A nanobody against molybdopterin converting factor subunit 1

The starting design is a nanobody (VHH) that meets its target, molybdopterin converting factor subunit 1 from Rhodobacterales, mainly through CDR2 and the neighboring framework. All structures and binding effects described here are inferred by computation, not observed in experiments.

Target sequence: MQVYYFSWVREKVGTGQEEIQTNSNTVKDLIDELSSKGENYTLAFSNLEHIKVAVDQVFVSDFNHPIKNAKEIAFFPPVTGG

Starting nanobody sequence: QVQLVESGGGLVQAGGSLRLSCAASGSTSKLEFLGWYRQAPGKQREVVATSLDDNFAAYADSVKGRFTISRDNDKNTVDLQMNNLKPEDTADYYCRAVKYSSPSRKPKYWGQGTQVTVSS

Predicted starting complex, target first:
Amino acid sequence: MQVYYFSWVREKVGTGQEEIQTNSNTVKDLIDELSSKGENYTLAFSNLEHIKVAVDQVFVSDFNHPIKNAKEIAFFPPVTGG
Amino acid sequence: QVQLVESGGGLVQAGGSLRLSCAASGSTSKLEFLGWYRQAPGKQREVVATSLDDNFAAYADSVKGRFTISRDNDKNTVDLQMNNLKPEDTADYYCRAVKYSSPSRKPKYWGQGTQVTVSS
Repeated sequence: MQVYYFSWVREKVGTGQEEIQTNSNTVKDLIDELSSKGENYTLAFSNLEHIKVAVDQVFVSDFNHPIKNAKEIAFFPPVTGG
Repeated sequence: QVQLVESGGGLVQAGGSLRLSCAASGSTSKLEFLGWYRQAPGKQREVVATSLDDNFAAYADSVKGRFTISRDNDKNTVDLQMNNLKPEDTADYYCRAVKYSSPSRKPKYWGQGTQVTVSS
């Protein structure tokens, strides 16, 4: 599974993409797994209100969304107004 | 200031195609998350597609496989190719850009919209 990080998520994680072998079943499980990889990941995922996700290039709103058959997942910031 | 101008909307029969275009002008350096949103009558505005960077895009589930977003940084444009249109795609379509200017301020800019009507 390929994982992509964009904007400030990329900056905090320290890379724009990586390959992850995982047994996680949902987006939330994957976030928990990634958050445990190191301090930079823990900081990147510390406030999930600031994280949006796309699974196989489709926006998902529910972090319980299944990922077992996903080929790629992207994490990026939400749209915020000033 | 960033100005966004949409074009390409119109009336089309179901199964048809349209190409929307959005031209950005003004202070356009480092625009992020250029994308398309739509609002049908009586509904909230929803995301249709966004360009995450030059080579990566994300789509609403309802349009994936039918719509393709493309970005041209030299022309400061973002286009939405809409194929196999359905009546439920009828909406006002809006271009949006986000410019990250500080950690706490992320201004967003909207165009005025272009109407797409898909007849059955």

Residues are numbered sequentially along each chain, not by an antibody scheme. In CDR2, the binder's Phe56 lies against the target's strand residues Tyr4, Phe6, Glu72 and Ala74 and loop residue Gln57. Binder Leu52 rests on target Phe6 and Phe76, while binder Asp53 touches Phe6 and forms a salt bridge with target Arg10.

The target loop from Gln57 to Phe59 makes backbone hydrogen bonds with binder Tyr59, and the binder's Val47, Thr50, Ala58, Asp61 and Lys64 gather around it. Elsewhere, binder Phe33 meets target Ser7 and Pro77, and binder Arg96 meets target Val79.

Every swap is made in the binder. Each mutant is built from and compared with the template, meaning the best design so far.

Problem 1. What happens when T50G in CDR2 is combined with Y100F in CDR3? Solution. The pair is predicted to be neutral. Glycine gives up most of Thr50's contact with target Phe59, whereas Phe100 settles against target Ser7, Pro77 and Val79, where tyrosine only grazed Ser7. Binder Ala58 gains contact with target Gln57, but binder Phe33 leaves target Pro77 and binder Phe56 leaves target Glu72. Gains and losses may cancel. The starting design remains the template.

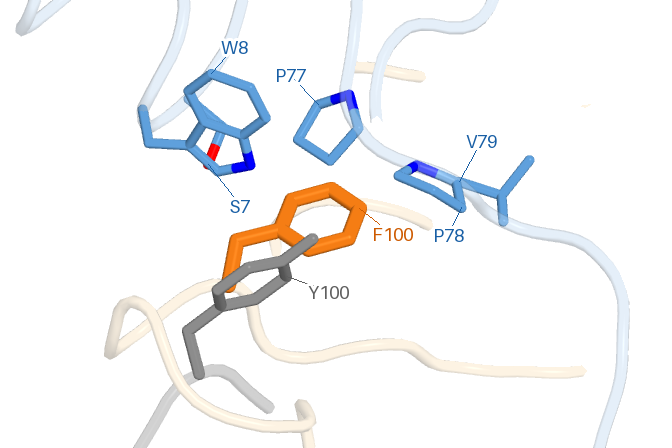
The Y100F swap beside target Ser7, Trp8, Pro77, Pro78 and Val79, with the old side chain in gray, the new one in orange and target residues in blue. In every panel, a dashed line is a polar contact in that particular model; the discussion ignores those that don't recur across predictions.

Problem 2. How does Y100I fare alone? Solution. Predicted affinity is essentially unchanged. Tyr100 only brushes target Ser7, and isoleucine finds no lasting contact, so the tyrosine ring probably contributes little here. The swap is not kept.

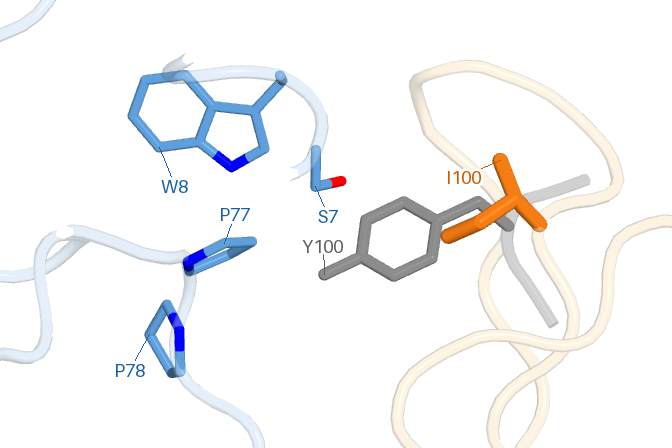
Y100I near target Ser7, Trp8, Pro77 and Pro78.

Problem 3. What is the effect of E32N in CDR1? Solution. The predicted effect is negligible. Glu32 makes marginal contact with target Ser7, and the shorter, uncharged asparagine has no persistent partner. There seems to be little to lose, and the template stays.

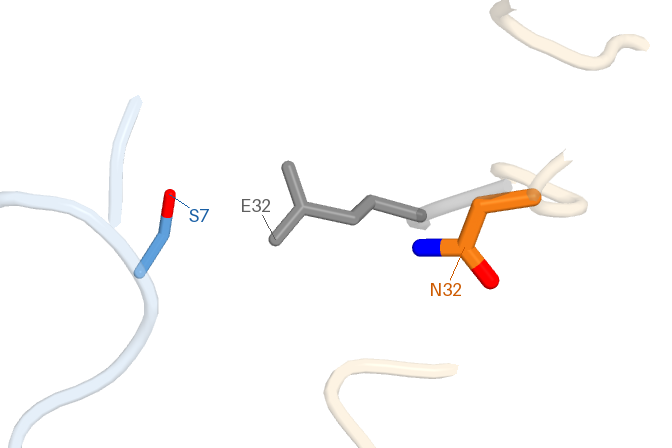
E32N with target Ser7.

Problem 4. What follows from F33T, also in CDR1? Solution. This swap is predicted to be neutral. The small threonine loses the ring's contacts with target Ser7 and Pro77, while binder Glu32 comes to rest against Ser7. Either the neighbor compensates or the ring matters little in this design. The template keeps Phe33.

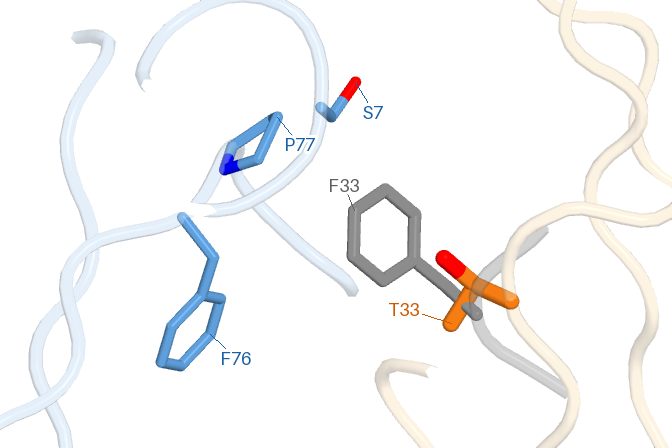
F33T among target Ser7, Phe76 and Pro77.

Problem 5. How do the CDR2 swaps T50L and L52D act together? Solution. Predicted affinity decreases sharply, and the mutant cannot be placed on the target with confidence. In the template, Thr50 contacts target Phe59 and Leu52 sits on target Phe6 and Phe76. Burying a charged aspartate against those rings is likely costly, and the larger Leu50 may crowd its site, but the effects cannot be separated. Both swaps are discarded.

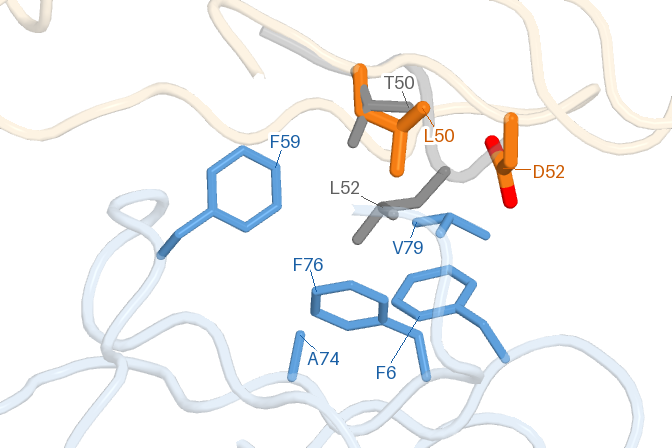
T50L and L52D with target Phe6, Phe59, Ala74, Phe76 and Val79.

Problem 6. What does pairing E32Q with T50P do? Solution. The predicted effect is strongly negative. Gln32 loses the faint contact with target Ser7, and position 50 trades target Phe59 for Val79. Binder Phe33 comes off target Pro77, although binder Lys64 gains a hydrogen bond to target Gln57. Proline lacks a backbone NH and may distort the strand leading into CDR2, but a role for Gln32 is not excluded. Neither swap is kept.

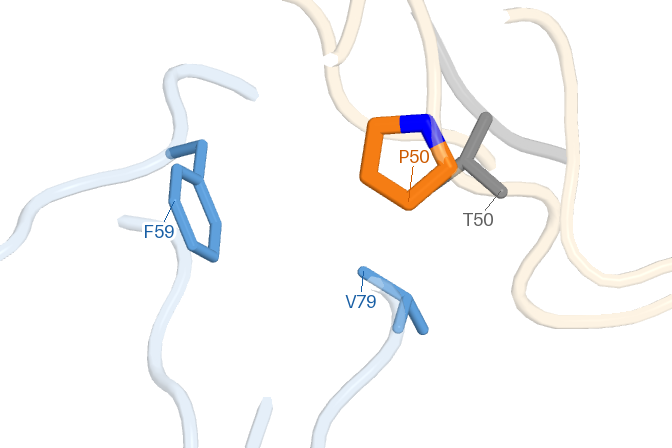
T50P beside target Phe59 and Val79.

Problem 7. What comes of F56Y in CDR2 with Y100W in CDR3? Solution. Predicted affinity increases. Tyr56 preserves the ring's contacts with target Tyr4, Phe6, Gln57, Glu72 and Ala74 and adds a hydrogen bond to Glu72, as suits a hydroxyl next to a carboxylate. Trp100, like the tyrosine before it, just skims target Ser7. The new bond is the likelier cause, though the swaps are not tested separately. This mutant becomes the template.

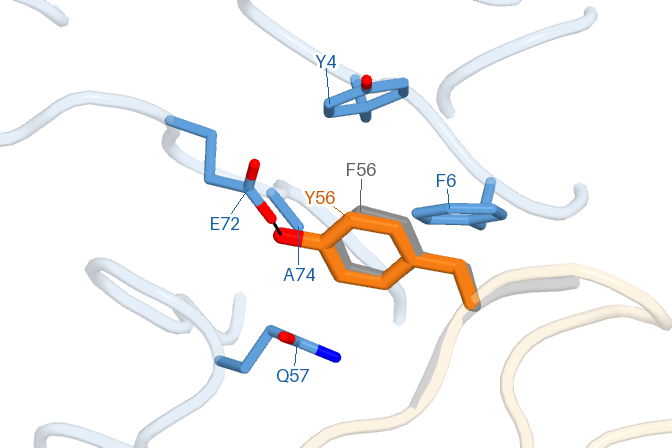
F56Y among target Tyr4, Phe6, Gln57, Glu72 and Ala74.

Problem 8. How does the new template respond to F33I with D53V? Solution. Predicted affinity is much lower. Position 33 has no stable target contact in this template, with either phenylalanine or isoleucine, and Val53 retains only a trace of Asp53's contact with target Phe6. That small change hardly explains so large a loss. These two beta-branched residues might alter the loop shapes. The template is unchanged.

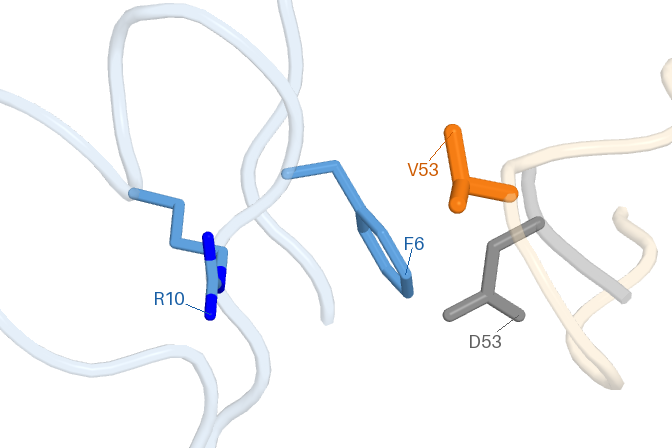
D53V near target Phe6 and Arg10.

Problem 9. What does Y56D do by itself? Solution. It is predicted to be highly deleterious, and no reliable binding pose emerges. Aspartate removes the ring that spans target Tyr4, Phe6 and Ala74, and would put a negative charge near target Glu72, the tyrosine's hydrogen-bond partner. Lost packing and charge repulsion plausibly both contribute. Tyr56 stays.

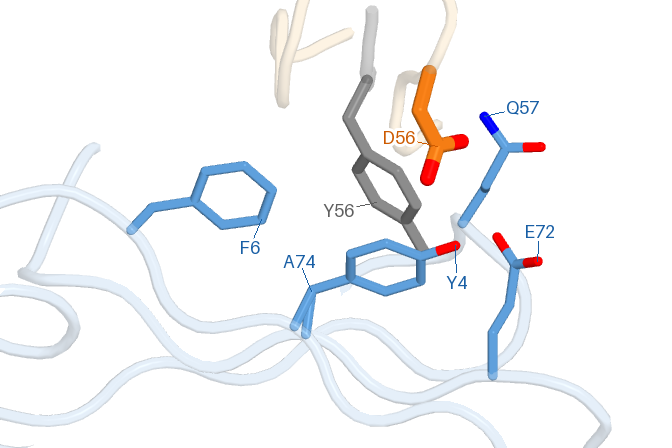
Y56D, overlaid on the template's pose, with target Tyr4, Phe6, Gln57, Glu72 and Ala74.

Problem 10. What is the result of D53S in CDR2? Solution. Predicted affinity holds about level. Serine lies against target Phe6 just as aspartate does, which suggests that a small polar residue is enough and the charge is dispensable. The template retains Asp53.

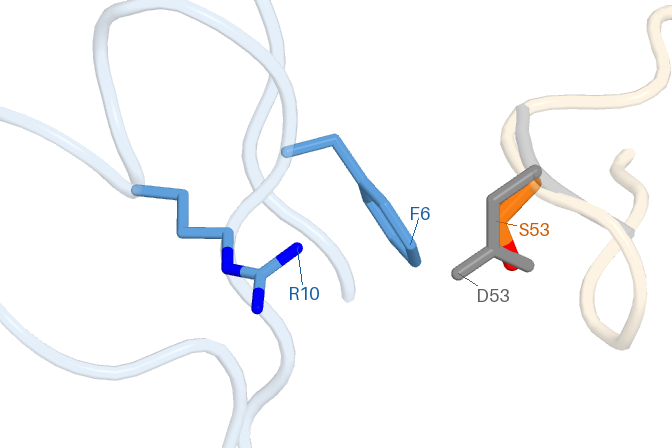
D53S near target Phe6 and Arg10.

Problem 11. What if Y56D is accompanied by R96S in CDR3? Solution. Predicted affinity falls steeply, and the complex has no dependable pose. The template's Tyr56 ring and its bond to target Glu72 are gone, as is Arg96, which only grazes target Gly81. Y56D alone causes a similar collapse, so this mutant says little about Ser96. It is set aside.

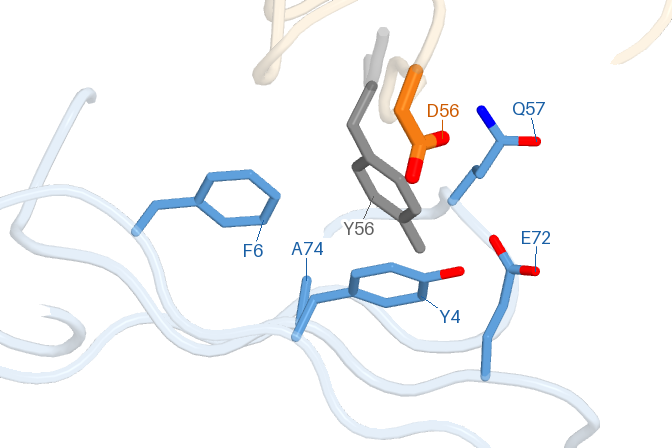
Y56D from the double mutant, overlaid on the template's pose, with target Tyr4, Phe6, Gln57, Glu72 and Ala74.

Problem 12. How does Y59L in CDR2 affect the design? Solution. The predicted effect is negative. Leu59 keeps the backbone hydrogen bonds to target Gln57 and Phe59. However, binder Ala57 loses a backbone hydrogen bond that it makes to target Gln57 in the template, and binder Lys64 no longer leans on that residue. The tyrosine side chain may therefore help hold its neighbors in position, and it is retained.

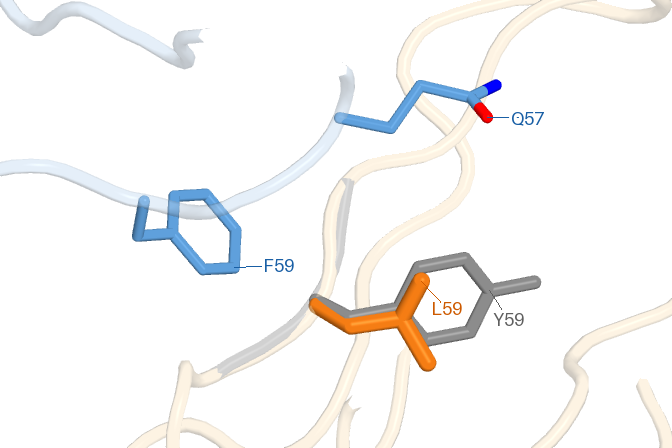
Y59L alongside target Gln57 and Phe59.

Problem 13. What happens with T50P and Y56F together? Solution. Predicted affinity is far lower. Pro50 leaves target Phe59 and scarcely reaches Val79. Phe56 still covers target Tyr4, Phe6, Glu72 and Ala74 but loses the Glu72 hydrogen bond and the Gln57 contact. The backbone bond from binder Ala57 to target Gln57 also disappears. Both Pro50 mutants fare badly, which casts suspicion on proline, although the missing hydroxyl may add to the loss. The template stands.

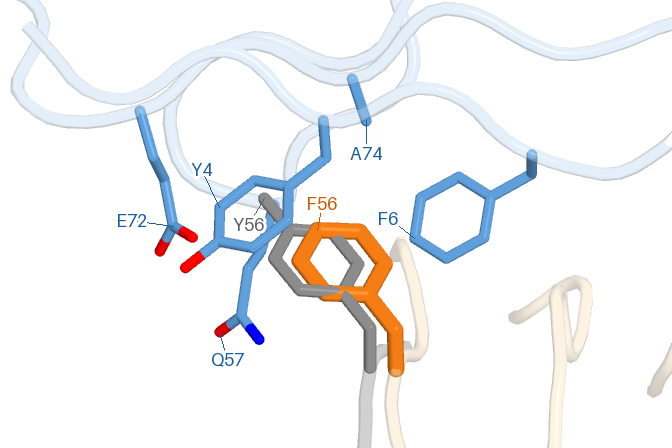
Y56F among target Tyr4, Phe6, Gln57, Glu72 and Ala74.

Problem 14. What is the outcome of W100P in CDR3? Solution. The swap is predicted to be neutral. Proline makes no lasting target contact, and the tryptophan it replaces only brushes target Ser7. This tolerance supports the inference that Tyr56 supplies the gain in mutant 7. Trp100 remains in the template.

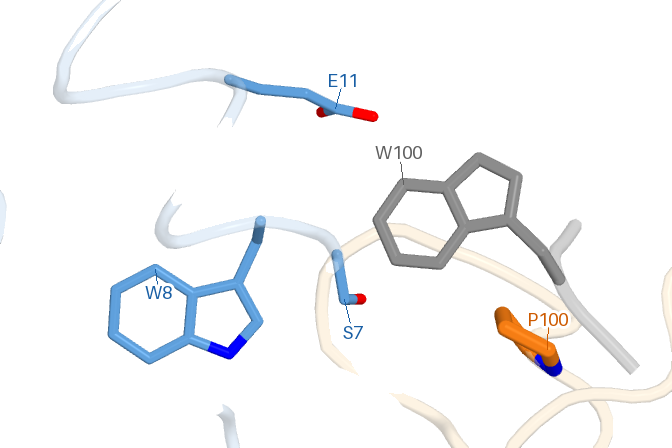
W100P near target Ser7, Trp8 and Glu11.

Problem 15. How do F33V and Y56I perform as a pair? Solution. A large decrease in affinity is predicted. Val33 picks up target Val79, where Phe33 has no steady partner. Ile56 keeps target Tyr4 and Phe6 but loses Gln57, Ala74 and Glu72, hydrogen bond included, and binder Ala57 loses its backbone bond to target Gln57. A branched aliphatic group probably cannot replace the long, flat ring, though Val33 may share responsibility. Neither swap is carried forward.

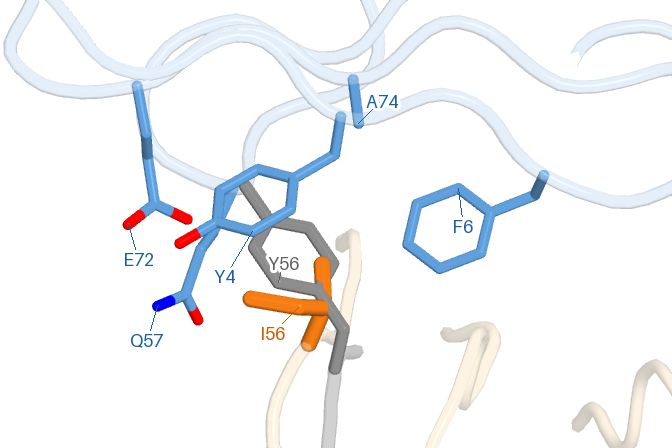
Y56I with target Tyr4, Phe6, Gln57, Glu72 and Ala74.

Problem 16. What does E32L in CDR1 do? Solution. Predicted affinity decreases. Leucine packs against target Ser7, whereas Glu32 has no regular contact in this template, so the contacts alone do not explain the loss. A hydrophobic group may be a poor neighbor for the serine hydroxyl, to which it cannot hydrogen-bond. The swap is dropped.

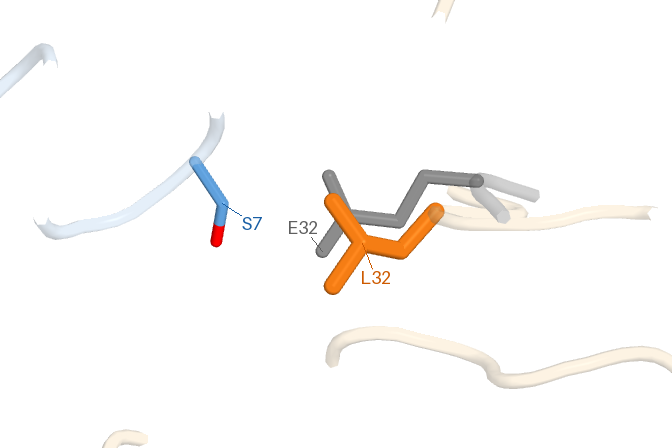
E32L beside target Ser7.

Problem 17. What results from L52F with Y59H, both in CDR2? Solution. The combination is predicted to be severely deleterious. Phe52 still meets target Phe6 and Phe76, and His59 keeps the backbone bonds to target Gln57 and Phe59. Around them, binder Asp53 leaves target Phe6, binder Tyr56 stops packing on target Glu72, and binder Ala57 loses its bond to target Gln57, which binder Ala58 now touches. Either swap could be shifting CDR2. The template is retained.

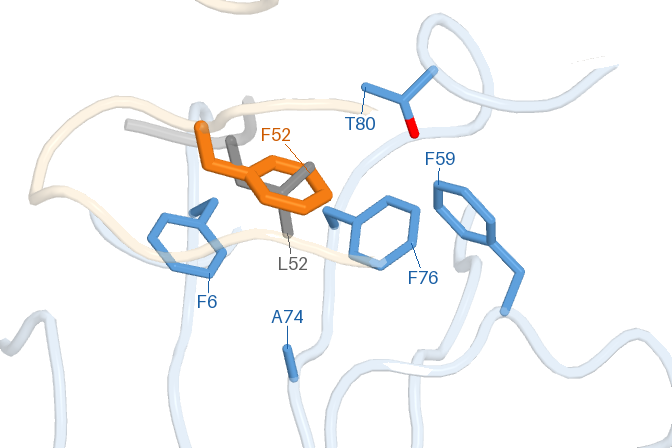
L52F among target Phe6, Phe59, Ala74, Phe76 and Thr80.

Problem 18. How does E32D in CDR1 fare? Solution. The swap is predicted to be beneficial. Unlike glutamate, Asp32 rests against target Ser7 and hydrogen-bonds to it. Binder Trp100 also engages, packing on target Pro77 and Pro78 and bonding to the Pro78 backbone. Asparagine makes no such bond in the starting design, so both the short reach and the carboxylate may matter. This mutant becomes the template.

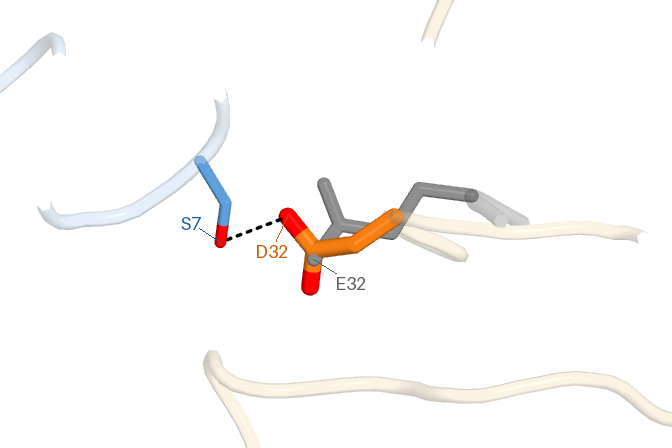
E32D beside target Ser7.

Problem 19. What is the effect of L52F in CDR2 with S104G in CDR3? Solution. Predicted affinity is markedly lower. Phe52 keeps target Phe6 and Phe76, and position 104 has no steady contact before or after. Binder Asp53 gains a salt bridge to target Arg10 but leaves Phe6. Binder Thr50 loses the template's contact with target Val79, and binder Trp100 loses its bond to the target Pro78 backbone. Both Phe52 mutants pull Asp53 away from Phe6, suggesting that the ring is too bulky, though added flexibility from glycine could contribute. Neither swap is kept.

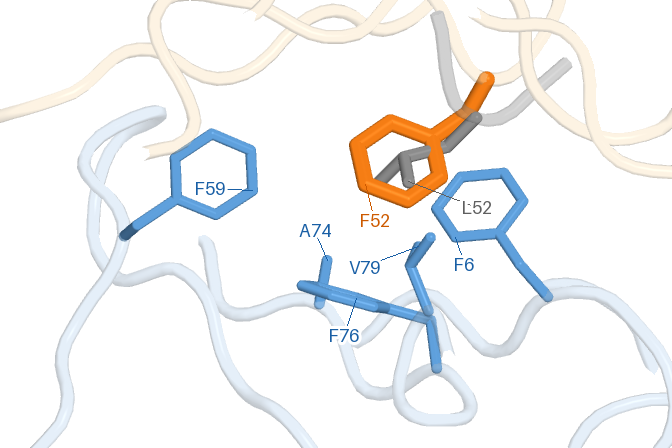
L52F with target Phe6, Phe59, Ala74, Phe76 and Val79.

The best design overall is mutant 18, which carries E32D, F56Y and Y100W. Its predicted affinity is far higher than that of the starting design, and its interface is modelled with confidence.

Final nanobody sequence: QVQLVESGGGLVQAGGSLRLSCAASGSTSKLDFLGWYRQAPGKQREVVATSLDDNYAAYADSVKGRFTISRDNDKNTVDLQMNNLKPEDTADYYCRAVKWSSPSRKPKYWGQGTQVTVSS

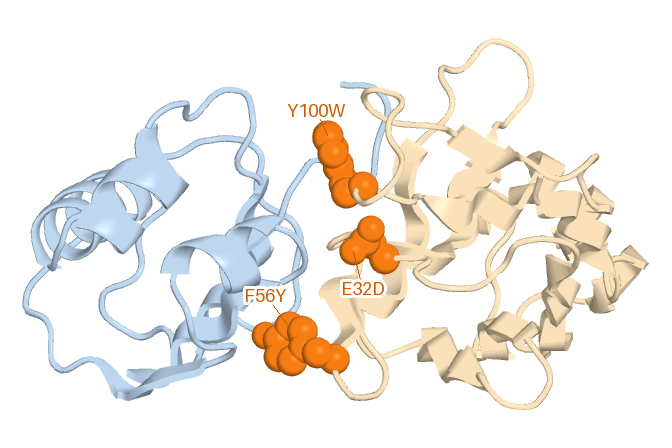
The whole final complex, with the target in pale blue, the binder in pale orange and the side chains that differ from the start as orange spheres.

For this target, the predictions favor an interface built on CDR2. Binder position 56 does best with tyrosine, whose ring covers target Tyr4, Phe6 and Ala74 while its hydroxyl can reach Glu72. Leucine at binder position 52 suits target Phe6 and Phe76. Binder Tyr59 pairs its backbone with the target's Gln57 to Phe59 loop and appears to support its neighbors. Position 53 accepts a small polar residue, either aspartate or serine.

Outside CDR2, the predictions favor aspartate at binder position 32, bonded to target Ser7. Position 100 is permissive until Asp32 is present, when tryptophan reaches target Trp8, Pro77 and Pro78. In that design, the binder's Phe33, Tyr37, Thr50 and Arg96 also line the target stretch from Pro77 to Thr80.

The clearest choices to avoid are aspartate at binder position 56 and leucine at 32 or 59, each predicted to be deleterious alone. Proline at 50, aspartate or phenylalanine at 52, valine at 53 and isoleucine at 56 are also suspect, although each appears only alongside another swap.